Mutations in an antibody Fv modelled against a DUF4189 protein

A loop tryptophan was the most distinctive residue of the site, which also included a nonpolar stretch of strand and scattered charged side chains. The target was a DUF4189 domain-containing protein from Microcoleaceae, possibly represented by a single domain. All structures and binding effects described here were computed, and none was measured.

Target sequence: MKTISFFSLVIGTSTTVFLATPAFADWAAIAYSRTSGRHGAVAERSTSQEAAKSAINTCGKADCEVIAIDNTACIAVAADRNGTVGAASHPKWASDAAKMAVSNCNRTAKGYCQVISSICSNGGSSR

Starting antibody Fv: VH: DVQLQESGPGLVKPSQSLSLTCTVTGYSKEYIDVENWIRQFPGNELEWMGYITLSGSAAYNPSLKSRISITRDTSKNQFFLQLNPVTTEDTATYYCARGLILPFMLGYWGQGTLVTVSA VL: DIKMTQSPSLMSASPGEKVTMTCSASSSRGLQYWYQQKPRSSPKPWIYLASLFNSGVPARFSGSGSGTSYSLTISSMEAEDAATYYCQQGDKRLSTFGAGTKLEIK

In silico complex, binder last:
């Protein structure tokens, strides 16, 4: 569960103007290395660029690449041992994103895909 | 190894309907089934027109919303563009494109088909 | 509604010169991409998420930026880099391209 803070600057003005600067830290990303099988999953980043770079850094290999990224949903990545990947998102449930990612991956890999990681942006559920 | 190919008439009269088909063949180790239409005007400007997902959900460029429809036939690996009515300002090269796993990243493009709207 | 402003519209560079082109977006919430297009070819994905490379992109290319301001840089121009480059930003409802920067070799 994440609390999203609006800074007081939003509150001190004429108000119904959403200052267009709500500082959501809502980006989530998953990176994966097809050669090593390592991954990196991050959430709660304020920009997609930070989420992507943090996921790659966490993944920790030269061939790491971002496979899933989103700011309103749960995301998941699945892979097999041969470098096939699939990804999916679900607006509410990480478990459903994971099932969908396995299904997407298996459209090519003939049933050998497993979940690598799932993670939610703000407002999602790990359930 | 994914390939996309646009097809349809190259000449359409003003006030009529433009209909194009995209046929998708081949296979990719990265699978996401979000199909897009993009057009390129004679001055080389690109305009994203819309997409359709595997489930059939579509999203459109607001500038085209009253005139555009994107549909698909998953049994034939095809998806379709309708634009109605057209004017001469709709003259462009029309591309179909498949998204990569990353949202809105257009990884695979067709060769494009020129559609001229002329009386 | 995302508006993309790309600058310059046309530039030329000699081999070995550093090249920089820019793209401004009206919103900082989207995902940022660059495409390369050569004559009689469809656009190709080139730089994704502002600064990450598509496979096969030469190391002399780099991307940078965040928020509403982005750039593409070629550290040392080569003849094969002559092309039109488009920036793109997308979110869940809308994708928008810049007008393009045509890069010519001198």
């Amino acid at each position: 569960m994440k609390t999203i803070s609006f800074f007081s600057l939003v509150i001190g003005t004429s108000t119904t103007v959403f200052l267009a600067t709500p500082a959501f830290a809502d980006w989530a990303a998953i990176a994966y290395s097809r050669t090593s099988g390592r991954h990196g999953a991050v959430a709660e980043r304020s920009t997609s660029q930070e989420a992507a770079k943090s996921a790659i850094n966490t993944c920790g290999k030269a061939d790491c690449e971002v496979i899933a990224i989103d700011n309103t949903a749960c995301i998941a990545v699945a892979a097999d041992r041969n470098g096939t990947v699939g990804a999916a998102s679900h607006p509410k449930w990480a478990s459903d994103a994971a099932k969908m990612a396995v299904s997407n991956c298996n459209r090519t890999a003939k049933g050998y895909c497993q979940v690598i990681s799932s993670i939610c942006s703000n407002g999602g559920s790990s359930r | 190894d994914v390939q996309l190919q646009e097809s349809g008439p190259g000449l359409v009269k003003p006030s009529q309907s433009l209909s194009l088909t995209c046929t998708v063949t081949g296979y990719s180790k990265e699978y996401i089934d979000v199909e897009n239409w993009i057009r390129q005007f004679p001055g080389n400007e690109l305009e994203w027109m819309g997409y359709i997902t595997l489930s059939g959900s579509a999203a459109y460029n607001p500038s085209l919303k009253s005139r555009i429809s994107i549909t698909r036939d998953t049994s034939k690996n095809q998806f379709f563009l309708q634009l109605n009515p057209v004017t001469t300002e709709d003259t462009a090269t029309y591309y179909c494109a498949r998204g990569l796993i990353l949202p809105f990243m257009l990884g695979y493009w067709g060769q494009g088909t020129l559609v001229t709207v002329s009386a | 509604d995302i508006k993309m402003t790309q600058s310059p519209s046309l530039m030329s560079a000699s081999p070995g010169e550093k090249v920089t082109m820019t793209c401004s977006a009206s919103s900082s919430r989207g995902l940022q991409y660059w495409y390369q297009q050569k004559p009689r070819s469809s656009p190709k994905p080139w730089i994704y998420l502002a600064s990450l490379f598509n496979s096969g992109v030469p190391a002399r290319f780099s991307g940078s930026g965040s928020g509403t301001s982005y750039s593409l840089t070629i550290s040392s121009m080569e003849a094969e880099d002559a092309a039109t480059y488009y920036c793109q930003q997308g979110d869940k409802r809308l994708s928008t391209f810049g007008a393009g920067t045509k890069l010519e070799i001198k």

Numbering runs sequentially along each chain. Residues marked heavy or light belong to the binder, and all others to the target. Each candidate was made from and compared with the working design, the best one up to that point.

The first change was heavy I32Q + L54Y, and the predicted hold on the target became tighter. Heavy position 32, in CDR-H1, had no stable contact before or after. In CDR-H2, heavy Tyr54 lay against Arg107 as the leucine had, and an aromatic ring may suit the flat, charged end of an arginine better. Light Leu49 also reached Ile69, while light Lys92 lost its hydrogen bond to Thr72. Neither mutation could be credited separately, and both entered the working design.

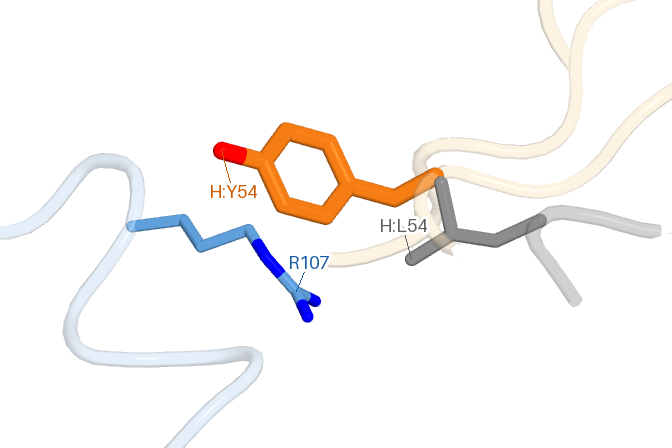
Heavy L54Y beside Arg107, with the old side chain gray, the new one orange and target residues blue. The close-ups each come from a single predicted structure, whose polar contacts are dashed; some don't hold up in repeat predictions, and the text doesn't count them.

Heavy K29I + Y31G, placed in the working design, shifted predicted binding unfavorably. In CDR-H1, heavy Lys29 had hydrogen-bonded to Arg34 and the backbones of Asn82 and Val85, and rested on Gly83. The isoleucine kept none of this. Heavy Tyr31 had paired with the Val85 backbone and leaned on Asn104, whereas glycine only grazed Arg107 and Thr108. The binder moved, and heavy Glu30 lost its salt bridge to Arg34. New hydrogen bonds to Arg107 and Ala87 apparently did not compensate, and the pair was dropped.

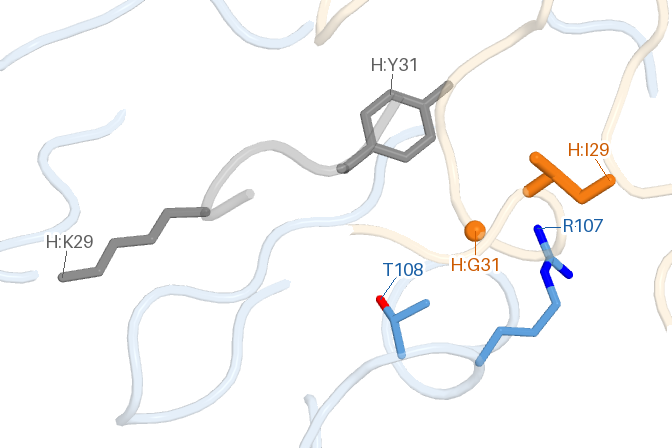
Heavy K29I + Y31G near Arg107 and Thr108, with the old binder overlaid on the new pose.

The modelled grip of the light L49D variant loosened sharply. Light Leu49, in CDR-L2, had covered Val66 and Ile69, and with aspartate the complex could not be placed reliably. Burying a carboxylate against these nonpolar side chains probably cost hydration with nothing in return. Leucine was retained.

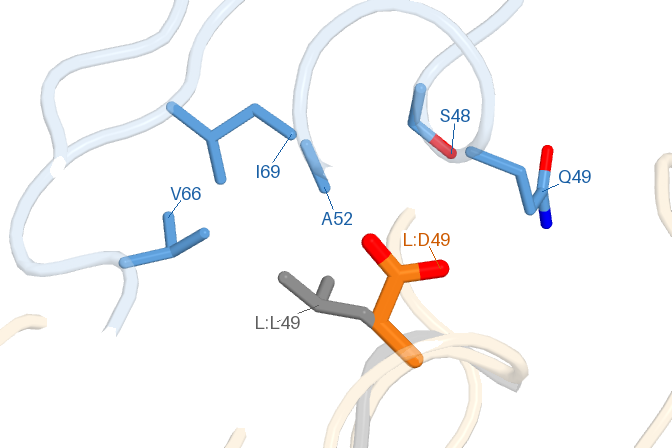
Light L49D overlaid on the earlier pose, near Ala52, Val66 and Ile69.

The binder was next altered by light A50L + K92D, which greatly loosened its predicted grip. Light Ala50 had sat against Gln49, and light Lys92, in CDR-L3, had formed a salt bridge with Asp70. No dependable arrangement emerged for the variant. Leucine may have crowded Gln49, and aspartate may have repelled Asp70, but the effects could not be separated. Neither mutation was kept.

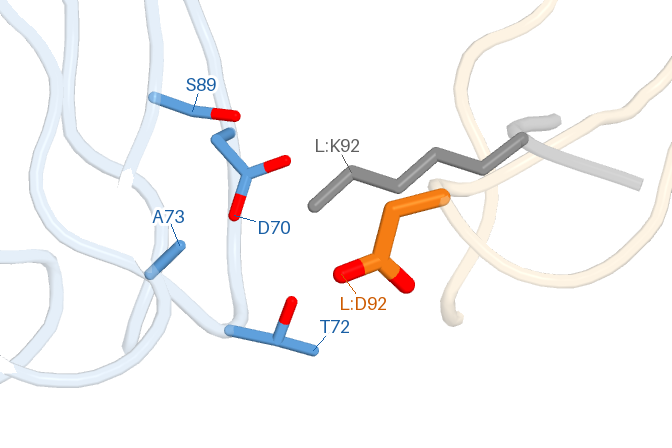
Light K92D near Asp70 and Thr72.

Heavy K29Y seemed to diminish computed affinity. Tyrosine only brushed Arg34 and Val85, giving up the hydrogen bonds of heavy Lys29. Like isoleucine before it, it lacked the flexible, amine-tipped chain that presumably reached the Asn82 backbone while leaving the loop's own backbone in position. Lysine stayed.

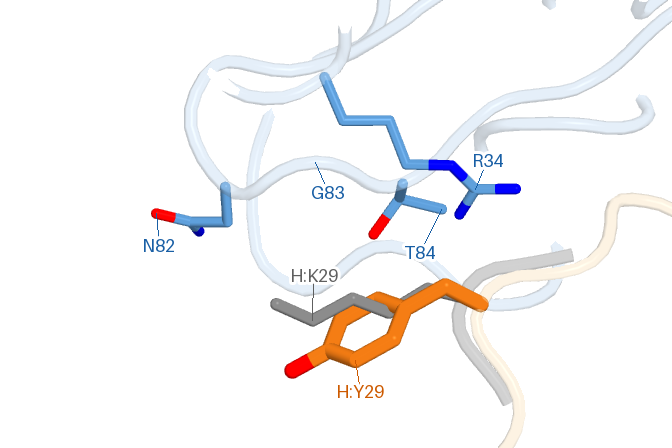
Heavy K29Y near Arg34, Asn82 and Gly83.

The candidate carrying heavy Y31G alone was predicted to be an improved binder. The tyrosine's contacts with Val85 and Asn104 gave way to a hydrogen bond from the glycine backbone to Arg107. Heavy Ile101 gained contact with Val85 and Gly86, although heavy Lys29 left Gly83. Removing the ring may have let the loop settle closer. The mutation was adopted, and the result pointed to heavy K29I as the likely liability in the earlier pair.

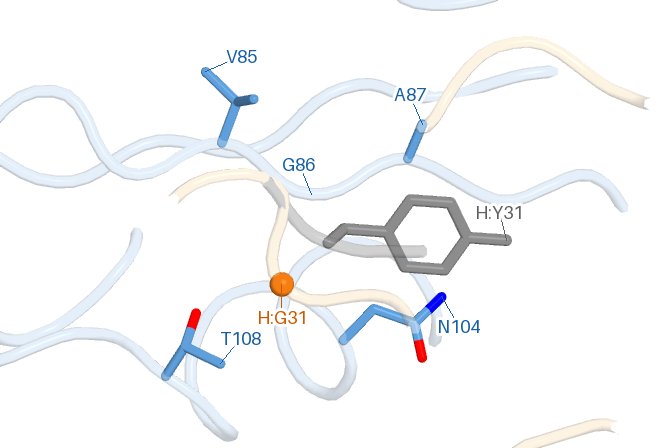
Heavy Y31G near Val85, Asn104 and Thr108.

With the change to heavy S28D + light S51D, the modelled hold became looser. Heavy position 28 remained at the fringe of Thr108. Light Asp51 turned a glancing contact with Lys53 into a salt bridge, and light Tyr70 gained a hydrogen bond to Gln49, but light Leu49 came off Val66. An exposed ion pair may have been worth less than that nonpolar contact. Both serines were retained.

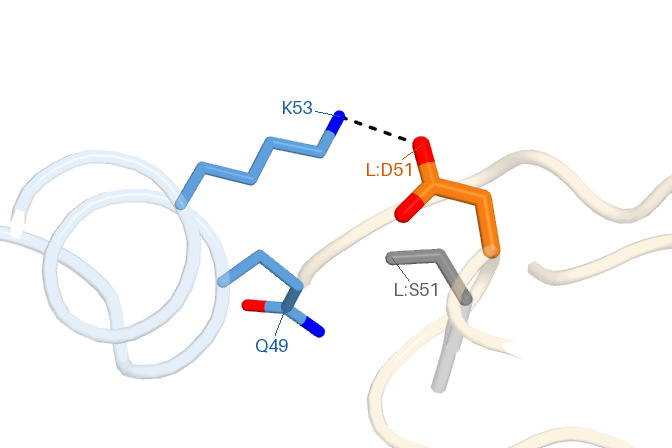
Light S51D near Gln49 and Lys53.

Light R29V moved predicted binding in an unfavorable direction. Light Arg29, in CDR-L1, had lain against Phe24 and formed a salt bridge with Asp26, while the short, uncharged valine engaged neither. Light Leu31 also lost Ile69, and light Leu49 lost Val66, despite new hydrogen bonds elsewhere to Thr84 and Ser48. The arginine, which may have steadied this side of the interface, was kept.

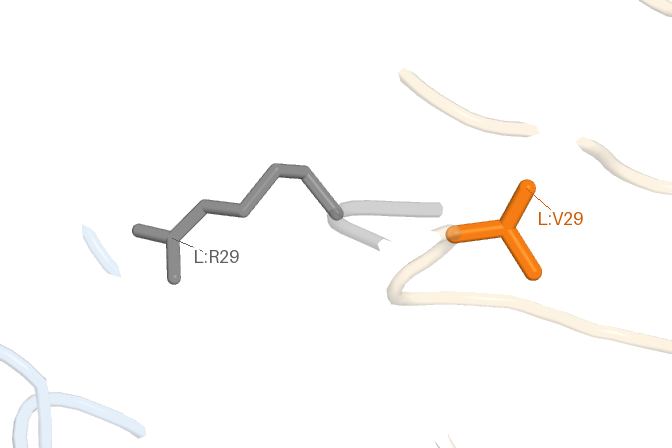
Light R29V, with the old binder overlaid on the new pose and no target residue close enough to draw.

The predicted grip of the heavy I101S variant tightened. Heavy Ile101, in CDR-H3, had touched Ile67, Val85, Gly86 and Ala87, and serine kept only Ile67. However, heavy Leu102 gained Ala68 and Ile69, and heavy Glu30 gained Val85, while light Arg29 left Phe24. The smaller side chain may have allowed its neighbors to fit more closely against the strands. It joined the working design.

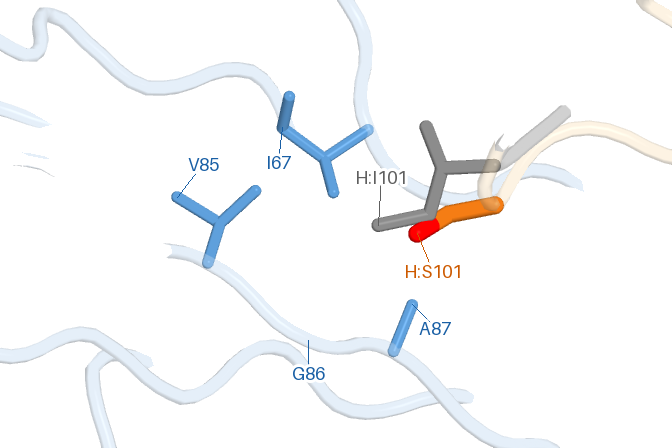
Heavy I101S near Ile67, Val85, Gly86 and Ala87.

Altering the binder by light L31K loosened its computed grip severely. Light Leu31, in CDR-L1, had nestled against Trp27 and Ile69, and the lysine variant yielded no trustworthy pose. As at light position 49, a charge appeared poorly suited to a nonpolar surface. The mutation was discarded.

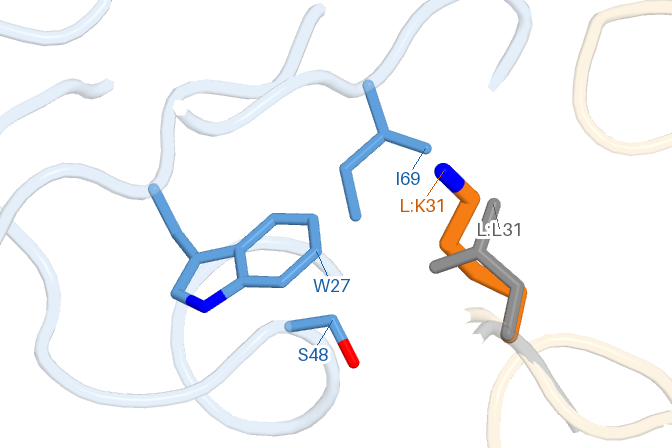
Light L31K overlaid on the earlier pose, near Trp27, Ser48 and Ile69.

Light F53L + N54Q seemed to enhance predicted affinity. Neither CDR-L2 position had a lasting contact with the target before or after, so the contacts did not explain the gain. Both mutations were carried forward.

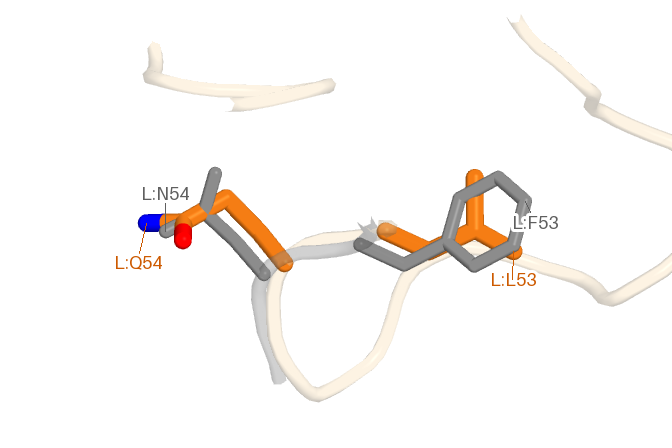
Light F53L + N54Q, with no target residue close enough to draw.

The light G30D + L52V candidate was modelled as an impaired binder. Light position 30 only skimmed Ser48 with either residue. Light Leu52 had spanned Ile56 and Val66, but the shorter valine reached only Ile56, and heavy Leu102 lost Ile67. Heavy Gln32 and heavy Ser101 gained hydrogen bonds to the target backbone. Reduced nonpolar coverage was a plausible cause, although the aspartate could also have contributed. The pair was set aside.

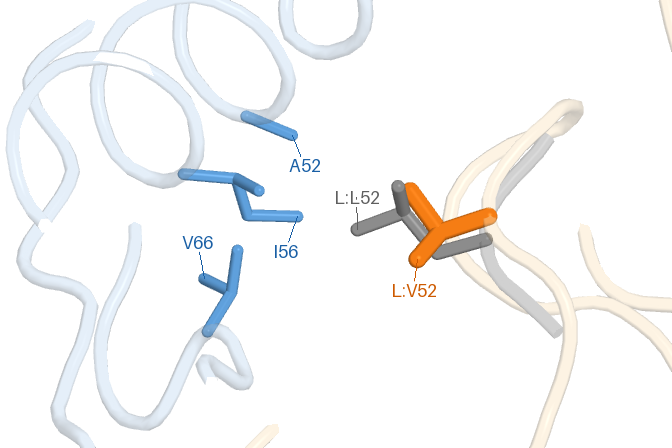
Light L52V near Ala52, Ile56 and Val66.

Following the change to light Y48F + L49R, the predicted hold was far looser. The framework residue light Tyr48 had rested on Val66 and hydrogen-bonded to its backbone, and light Leu49 had contacted Ala52, Val66 and Ile69. The variant could not be positioned with confidence. Phenylalanine removed the hydroxyl, and arginine brought bulk and charge to a nonpolar patch. The latter echoed light L49D, but neither mutation was isolated and neither was kept.

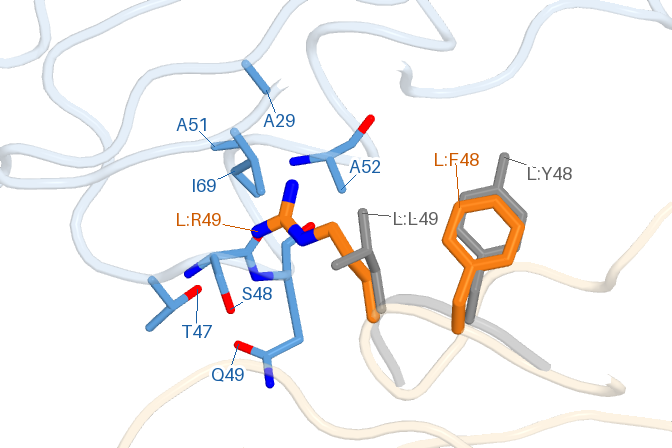
Light Y48F + L49R overlaid on the earlier pose, near Gln49, Ala52 and Ile69.

Heavy Q32N left predicted binding about where it was. Heavy Gln32 had by now acquired a hydrogen bond to Asn104. The shorter amide bonded to the Ala87 backbone instead and lay against Ala87 and Asn104, while heavy Ser101 gained a bond to the Ile67 backbone. The two arrangements appeared interchangeable, and glutamine remained.

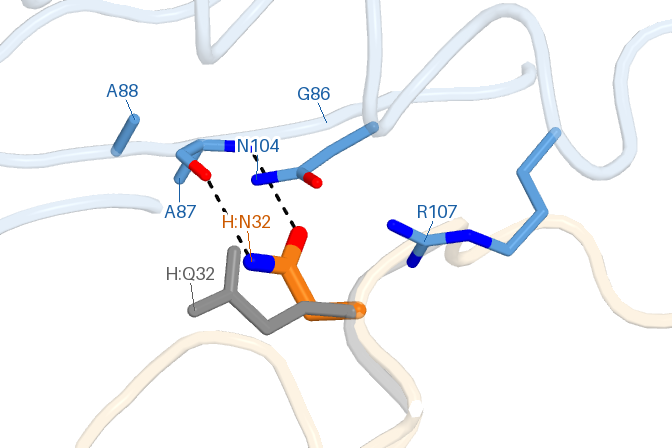
Heavy Q32N near Ala87, Asn104 and Arg107.

The modelled grip of the heavy G31A variant neither tightened nor loosened appreciably. In the working design, the backbone of heavy Gly31 bonded to both Val85 and Arg107. Alanine preserved the Val85 pairing and traded the Arg107 bond for contact with Cys105. There seemed to be room for a methyl group but no net benefit, so glycine stayed.

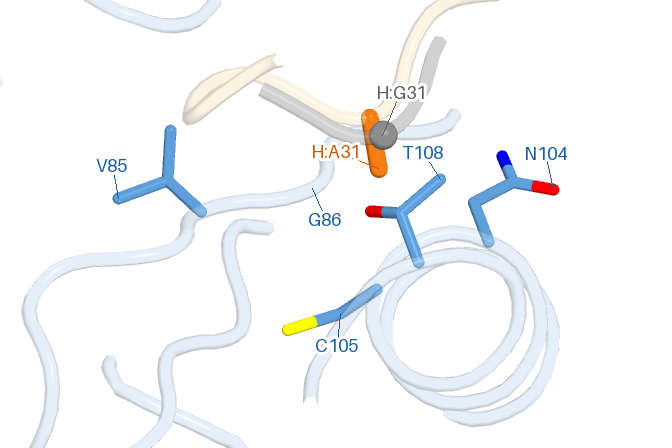
Heavy G31A near Val85, Asn104 and Cys105.

When the binder was altered by light K92W, its predicted grip loosened. Light Lys92 had formed a salt bridge with Asp70 and a hydrogen bond with Thr72, whereas tryptophan found no stable partner. Heavy Leu102 also lost Val66, and new hydrogen bonds to Thr108 and Ile67 apparently fell short of compensating. Together with the earlier pair containing aspartate, this suggested a preference for a positive charge here, and lysine was retained.

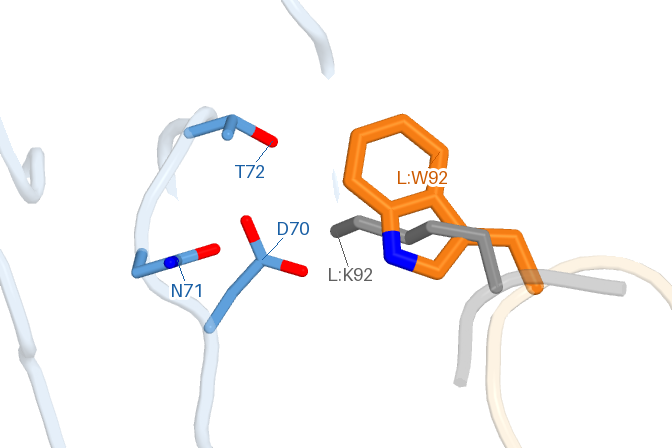
Light K92W near Asp70, Asn71 and Thr72.

The best design overall combined heavy Y31G + I32Q + L54Y + I101S with light F53L + N54Q. It was predicted to bind far better than the starting antibody, with a confidently modelled interface.

Final sequence: VH: DVQLQESGPGLVKPSQSLSLTCTVTGYSKEGQDVENWIRQFPGNELEWMGYITYSGSAAYNPSLKSRISITRDTSKNQFFLQLNPVTTEDTATYYCARGLSLPFMLGYWGQGTLVTVSA VL: DIKMTQSPSLMSASPGEKVTMTCSASSSRGLQYWYQQKPRSSPKPWIYLASLLQSGVPARFSGSGSGTSYSLTISSMEAEDAATYYCQQGDKRLSTFGAGTKLEIK

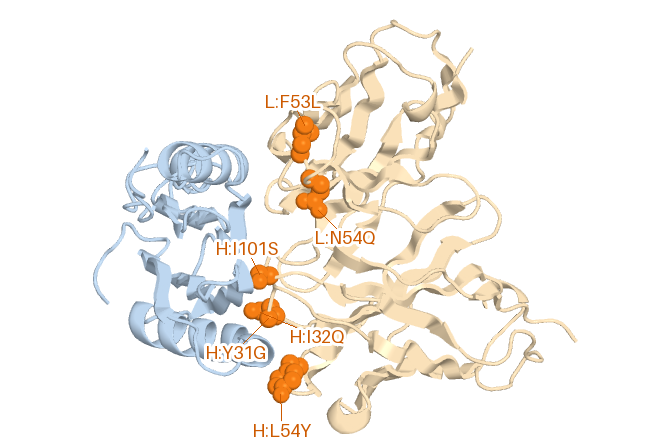
The final complex, with the target pale blue, the binder pale orange and side chains differing from the start shown as orange spheres.

The predictions favored nonpolar coverage of the strand from Val66 to Ile69 and of nearby Trp27 and Ile56. Leucines at light positions 31, 49 and 52 and heavy position 102 supplied it, with light Tyr48 alongside. Around this patch, they favored heavy Lys29 at the Asn82 and Val85 backbones, light Lys92 beside Asp70, and arginine at light position 29. Heavy Glu30 paired with Arg34, though it was never varied. Small residues suited heavy positions 31 (glycine or alanine) and 101 (serine), and either amide served at heavy position 32. Heavy Tyr54 against Arg107 was favored only as part of a pair. The clearest thing to avoid was a charge at light position 31 or 49. The predictions also argued against replacing the two lysines with aromatic or aliphatic residues, and against accepting new polar contacts at the expense of packing on Val66.